# Side-chain recognition between a minibinder and a DegP-like PDZ domain

The target is the PDZ domain of the probable periplasmic serine endoprotease DegP-like from Chlamydia pneumoniae.

Target sequence: EDGMSALQRVGIRVQNLTPETAKKLGIAPETKGILIISVEPGSVAASSGIAPGQLILAVNRQKVSSIEDLNRTLKDSNNENILLMVSQG

Starting minibinder: MTEEERLEAMLEEILRRLAGLGYDLSFGLMNAEGRPLTREEVIRYLRDAVRFGREYLAEKEEEARRQ

Computed backbone of the complex, before any changes:
Amino acid sequence: EDGMSALQRVGIRVQNLTPETAKKLGIAPETKGILIISVEPGSVAASSGIAPGQLILAVNRQKVSSIEDLNRTLKDSNNENILLMVSQG
Amino acid sequence: MTEEERLEAMLEEILRRLAGLGYDLSFGLMNAEGRPLTREEVIRYLRDAVRFGREYLAEKEEEARRQ
């Protein structure tokens, strides 16, 4: 199971931060990161305080800066638990 | 004070110091299937969060000293 599918199961949709989106958010355009674009109401993620506009900085103790990193980190995991470190923007 | 409470206090202090440097961070812990986590799982992941948070804080403190 890849990282985007694992996050979608808990109610999180993400995209890589693009220069255009970073600019719209007032973040340096060269910033790399994973942007949370939506959180499904009533989901596990919503109950845990995860919100749109946050940036994912780490998953399960691994720094991530792209969806490729996220997928690699979660690729071999049978771990049912997800620990996210997020920035509030 | 329980081990869980102690770890939570440690994490809060780490996050407070990061906020003082301009980094407003938080941790989310969740089970992908929606089941409640056991106390052992919560404590294990709190230890992970504290360890990672300390490393991140040290990195950002070092960056601030080089400016």

All structures and effects on binding described here are computed predictions, not measurements.

## The binder strand and its neighbors

The first round, N31Y, is predicted to be strongly deleterious. Asn31, at the end of the binder's strand, forms a hydrogen bond with target Asn81, whereas tyrosine merely rests against that residue. Binder Glu41 also loses its bond to Asn81, and the binder's Ser26 and Glu33 lose polar links to target Gln88 and Arg9. The ring probably disrupts an arrangement suited to a small amide.

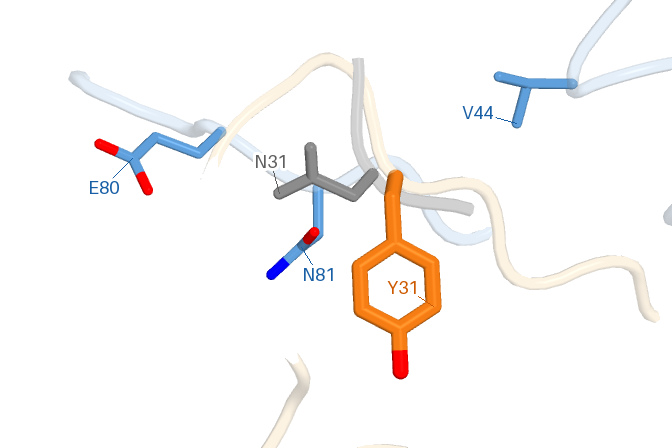
N31Y beside target Val44, Glu80 and Asn81, with the old side chain in gray, the new one in orange and target residues in blue. Dashes in these pictures mark polar contacts in a single prediction; the text counts only contacts that most of the models share.

With L37Q, predicted binding is weaker than for the parent, the best design so far and still the starting sequence. Leu37 reaches from a binder loop to lie against target Asn81, which glutamine scarcely meets. The salt bridge from binder Glu33 to target Arg9 also disappears. Leucine may provide a nonpolar cover that glutamine cannot.

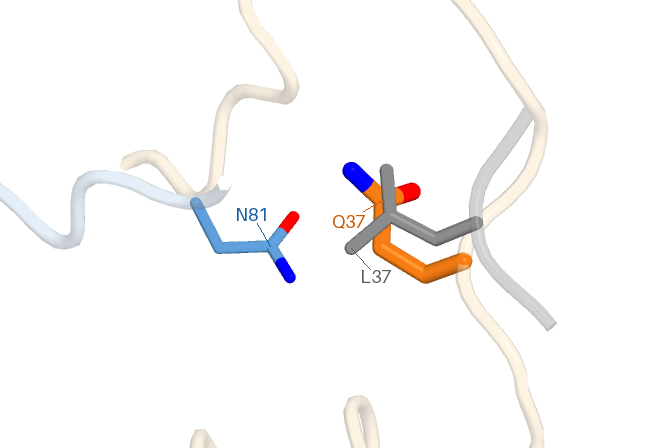
L37Q next to target Asn81.

M30I is predicted to be neutral and is not retained. Met30 projects from the binder strand into a hydrophobic patch of target Val10, Val44, Ala45 and Leu84. Isoleucine gives up Leu84 but keeps the rest, along with the backbone hydrogen bond to target Ile82, which apparently suffices. Binder Glu33 again loses its salt bridge, so that loss alone need not be costly.

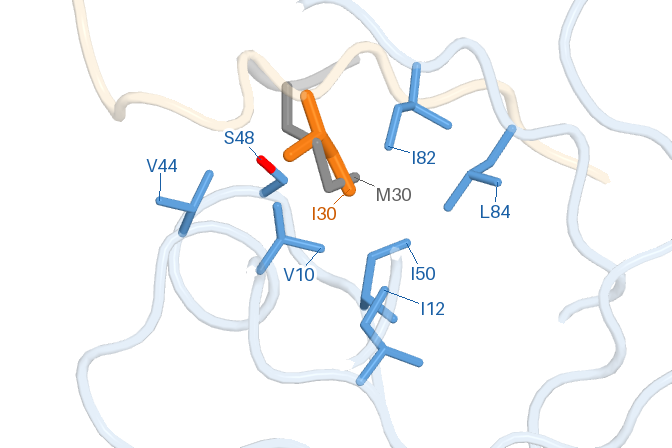
M30I among target Val10, Val44, Ile82 and Leu84.

F27L, also on the strand, is computed to be unfavorable. Both side chains touch target Leu83 and Met85, but nearby contacts lapse: binder Leu25 leaves target Ser87, binder Tyr56 leaves Met85, and the backbone of binder Leu29 no longer bonds to target Ser48. The broad aromatic ring may support the surrounding packing better than leucine does.

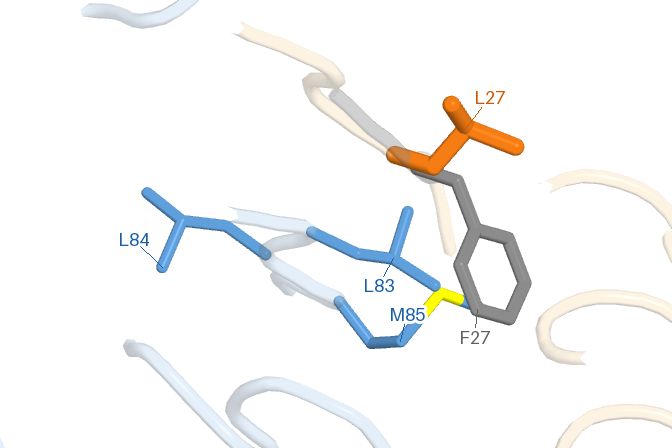
F27L with target Leu83, Leu84 and Met85.

## The helix facing target Arg61

F52W is predicted to be harmless but brings no gain, so the parent stands. From the binder's second helix, tryptophan meets the same target residues as phenylalanine: Ala58, Arg61, Lys63 and Met85. This surface seems to have room for a larger ring without rewarding it.

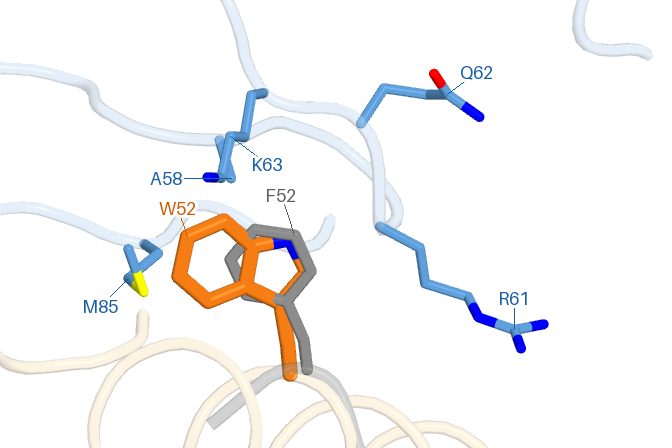
F52W against target Ala58, Arg61, Lys63 and Met85.

D48P leaves predicted binding about the same and is set aside. Proline stays in contact with target Arg61 but cannot form the aspartate's salt bridge, and binder Glu41 loses its hydrogen bond to target Asn81. Since proline also tends to disturb helices, the contacts do not explain this tolerance.

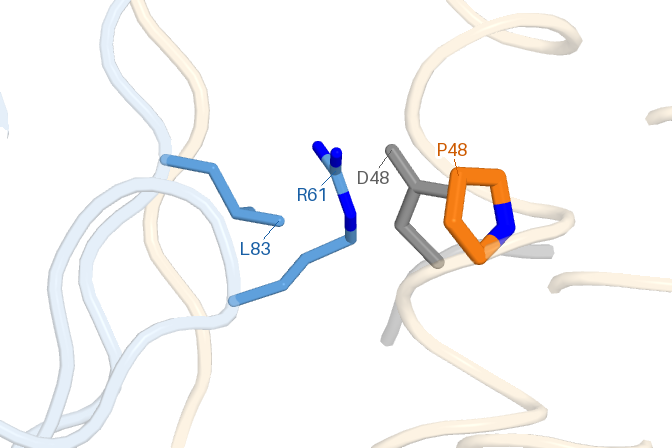
D48P near target Arg61 and Leu83.

## Along the target strand, from Asn81 to Gln88

The L29P variant is inferior by the score. Proline preserves both the contact with target Leu83 and the backbone hydrogen bond to target Ser48, while binder Glu33 and Leu37 disengage, as they do in the neutral M30I. The contacts thus offer little explanation, though proline's constrained backbone may suit the binder strand poorly.

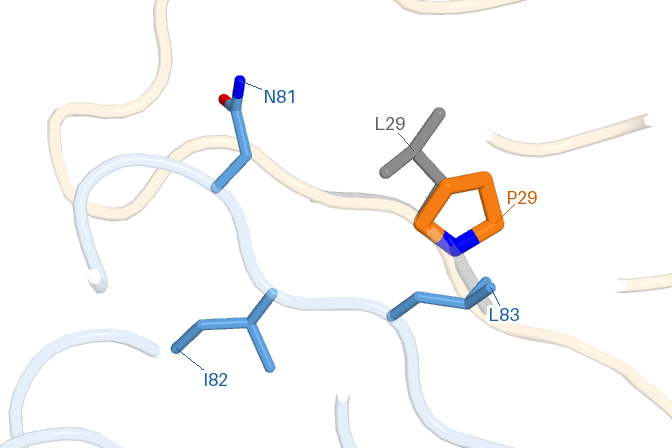
L29P alongside target Asn81, Ile82 and Leu83.

Predicted binding is much weaker with N31L. Leucine is close to asparagine in size and still touches target Asn81, but its side chain cannot form hydrogen bonds. Binder Leu37 and Glu41 lose their interactions with Asn81 as well. Taken with N31Y, this suggests that the position needs the amide's chemistry and that bulk alone is not the problem.

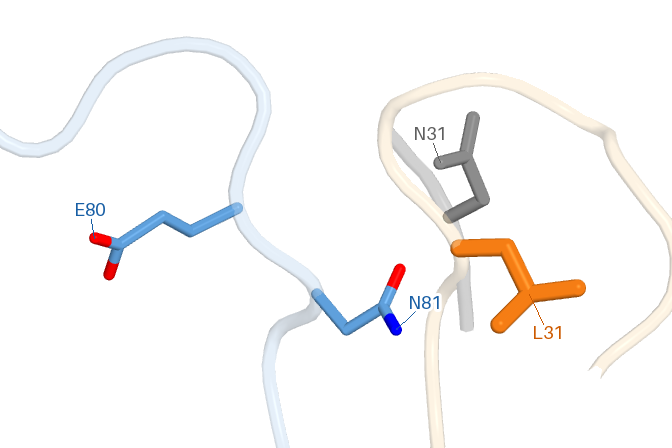
N31L beside target Glu80 and Asn81.

S26L is computed to be neutral, and the parent keeps its serine. Leucine trades a hydrogen bond to target Gln88 for packing against target Gly49, Val86 and Gln88. The backbone pairing with Val86 survives and may matter more than the side chain at this strand position.

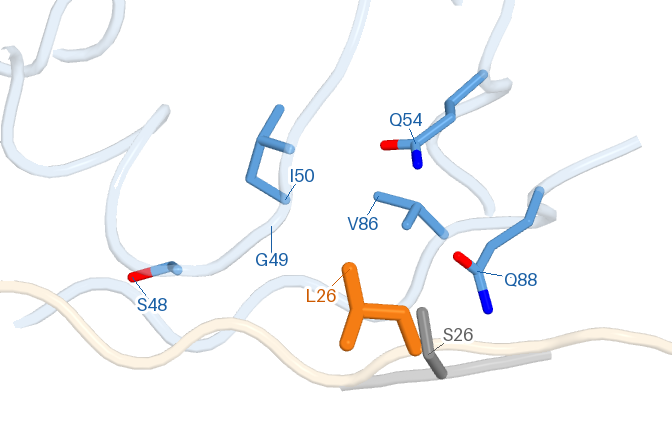
S26L among target Gly49, Val86 and Gln88.

The next round, E41L, is predicted to be very harmful. Glu41, on the binder's second helix, hydrogen-bonds to target Asn81, while leucine offers only nonpolar contact. Binder Leu37 also withdraws from Asn81, and binder Leu25 from target Ser87. D48P loses the same hydrogen bond without penalty, so the cause may lie in how leucine fits this polar junction.

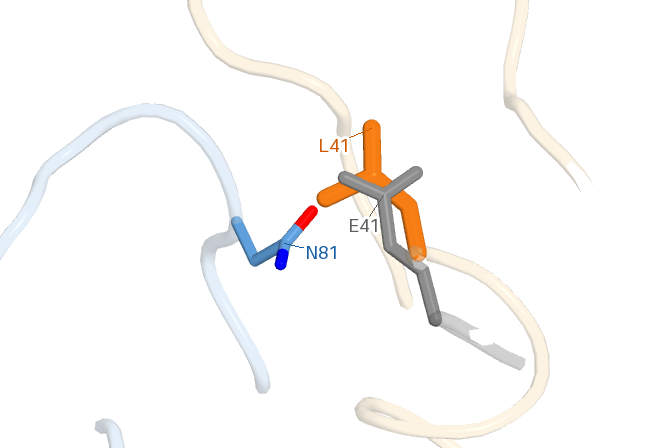
E41L next to target Asn81.

## The loops flanking the binder strand

G34S is computed to be unfavorable. Either residue only grazes target Val44, so direct contact does not account for the result. Glycine can adopt backbone angles that are difficult for serine, and an altered loop could explain why binder Glu33 loses target Arg9 and why, at the strand's other end, binder Asp24 and Ser26 loosen their hold on target Gln88.

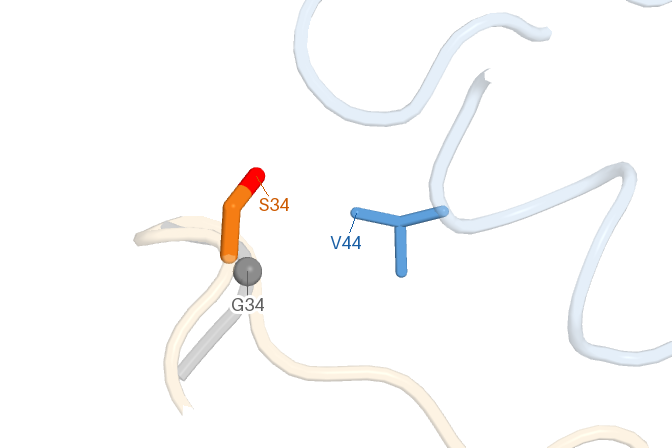
G34S near target Val44.

A32D is predicted to be deleterious. Aspartate keeps the loop's backbone hydrogen bond to target Glu80, adds contact with target Glu80 and Ile82, and forms a salt bridge with target Arg9. However, that bridge only replaces the one from binder Glu33, and a carboxylate so near Glu80 may be repelled.

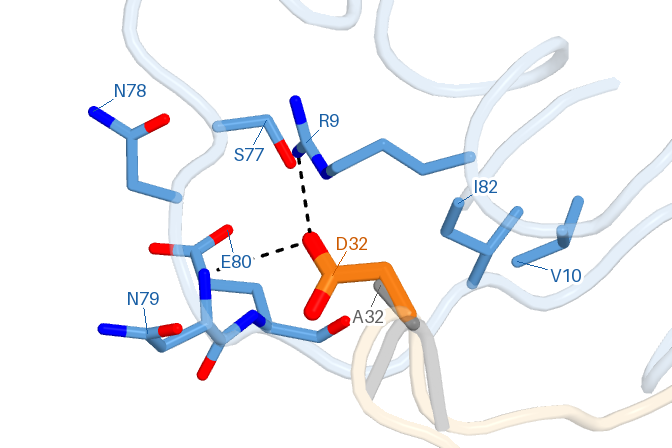
A32D with target Arg9, Glu80 and Ile82.

D24Q is level with the parent by the score and is not kept. Glutamine lies against target Gln88 and pairs with its backbone just as aspartate does. An interaction made through the main chain plausibly has little need for the charge.

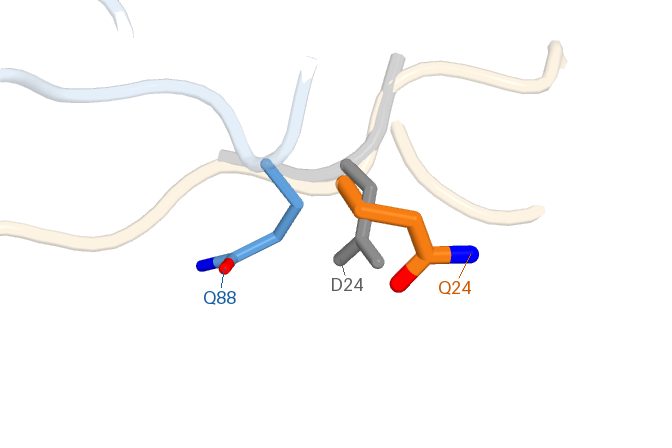
D24Q beside target Gln88.

## Around target Arg61 and Glu80

R51E is predicted to be beneficial, and the variant becomes the parent. Arg51 on the binder's second helix holds a positive charge close to target Arg61, whereas glutamate forms a salt bridge with it. Packing shifts elsewhere, with binder Tyr56 replacing Phe52 against target Lys63 and binder Ala32 reaching target Ile82, but turning repulsion into attraction is the likeliest reason for the gain.

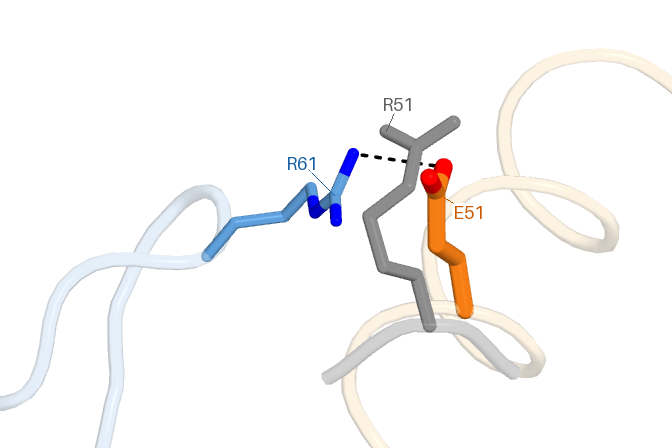
R51E facing target Arg61.

Added to this parent, A32R makes predicted binding stronger and is carried forward. The backbone bond to target Glu80 and the contact with target Ile82 persist, while alanine's backbone bond to target Arg9 is lost. Arginine hydrogen-bonds to the main chain of target Leu74 and Asn79 and lies along Glu80 and Asn81. Its long, positive side chain can donate to carbonyl oxygens, which may explain the contrast with aspartate.

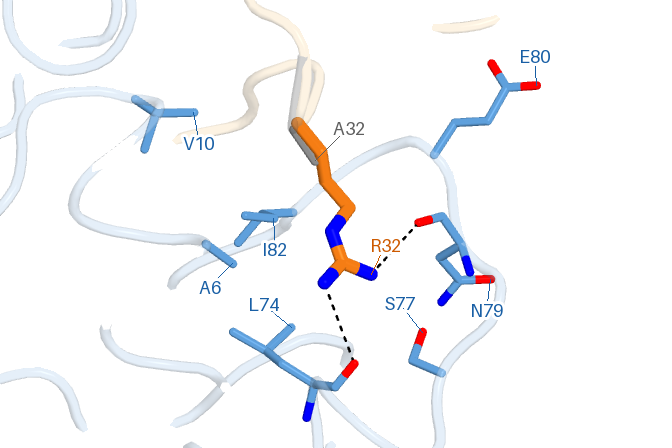
A32R among target Leu74, Asn79, Glu80 and Ile82.

## The surface around target Leu83 and Met85

L25S is inferior by the score to the R51E/A32R parent. Leu25, on the binder strand, nestles against target Met85 and Ser87, but serine hardly reaches them. Binder Tyr56 also parts from target Lys63. The small polar side chain probably leaves a useful nonpolar surface uncovered.

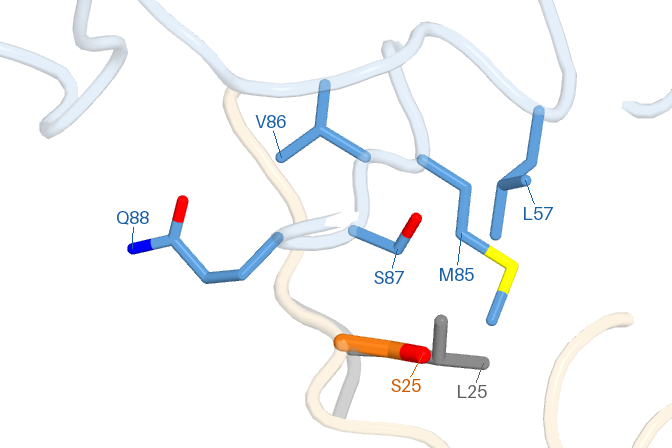
L25S near target Leu57, Met85, Val86 and Ser87.

F52Q is predicted to be neutral, leaving the parent unchanged. Glutamine loses the ring's contact with target Ala58 but still meets target Arg61 and Met85. Since tryptophan is also tolerated, on the earlier parent, this helix position appears to accept varied side chains that reach those residues.

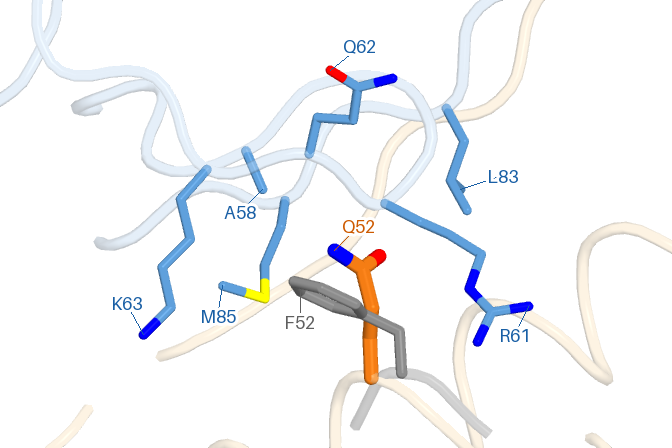
F52Q against target Ala58, Arg61 and Met85.

Y45L is computed to be favorable and is retained. In the parent, Tyr45 of the binder's second helix touches target Leu83, whereas leucine settles against target Asn81. Binder Arg32 shifts its packing from Asn81 to target Leu74, and binder Glu41 gives up its hydrogen bond to Asn81. The smaller side chain may let helix and loop seat better, although the contacts do not single out a cause.

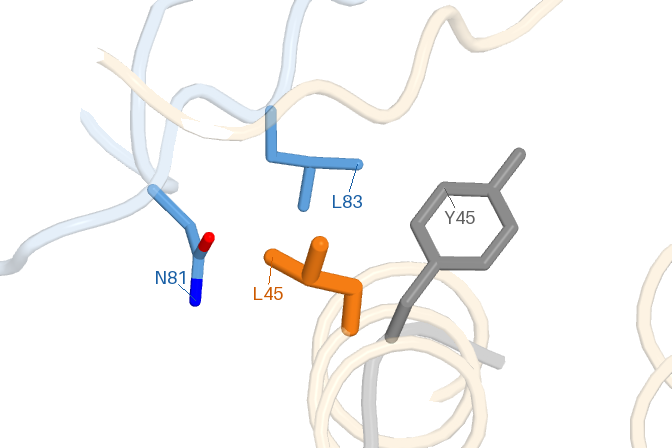
Y45L with target Asn81 and Leu83.

## What the target asks of a binder

The best design is R51E/A32R/Y45L. Its predicted binding is much stronger than that of the starting sequence, and its interface is modelled with confidence.

Final sequence: MTEEERLEAMLEEILRRLAGLGYDLSFGLMNREGRPLTREEVIRLLRDAVEFGREYLAEKEEEARRQ

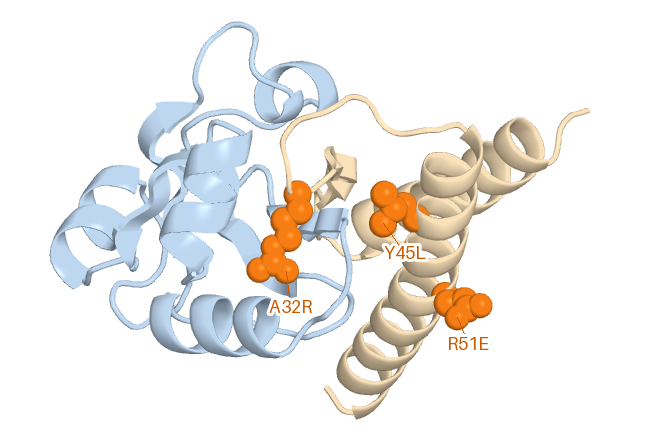
The final complex, with the target in pale blue, the binder in pale orange and the R51E/A32R/Y45L side chains as orange spheres.

The predictions favor a binder strand that pairs with the target's edge, with the backbone at binder positions 24, 26, 28, 30 and 32 bonding to target Gln88, Val86, Leu84, Ile82 and Glu80. Hydrophobic side chains reinforce this pairing: binder Leu25 and aromatic Phe27 cover the surface around target Met85, and methionine or isoleucine at position 30 occupies the patch near target Val10 and Val44.

Around target Asn81, the preferred binder residues are a hydrogen-bonding asparagine at 31, leucines at 37 and 45, and glutamate rather than leucine at 41, even though the glutamate's hydrogen bond is absent from the best design. The predictions also favor arginine at 32, reaching the target backbone at Leu74 and Asn79, and glutamate at 51, opposite target Arg61. Binder positions 24, 26, 48 and 52 tolerate the substitutions tried.

By the same predictions, a binder should avoid hydrophobic replacements at 31 and 41 above all. It should also avoid a positive charge at 51, aspartate at 32, polar residues at 25 and 37, a smaller side chain at 27, proline at 29 and the loss of the loop glycine at 34.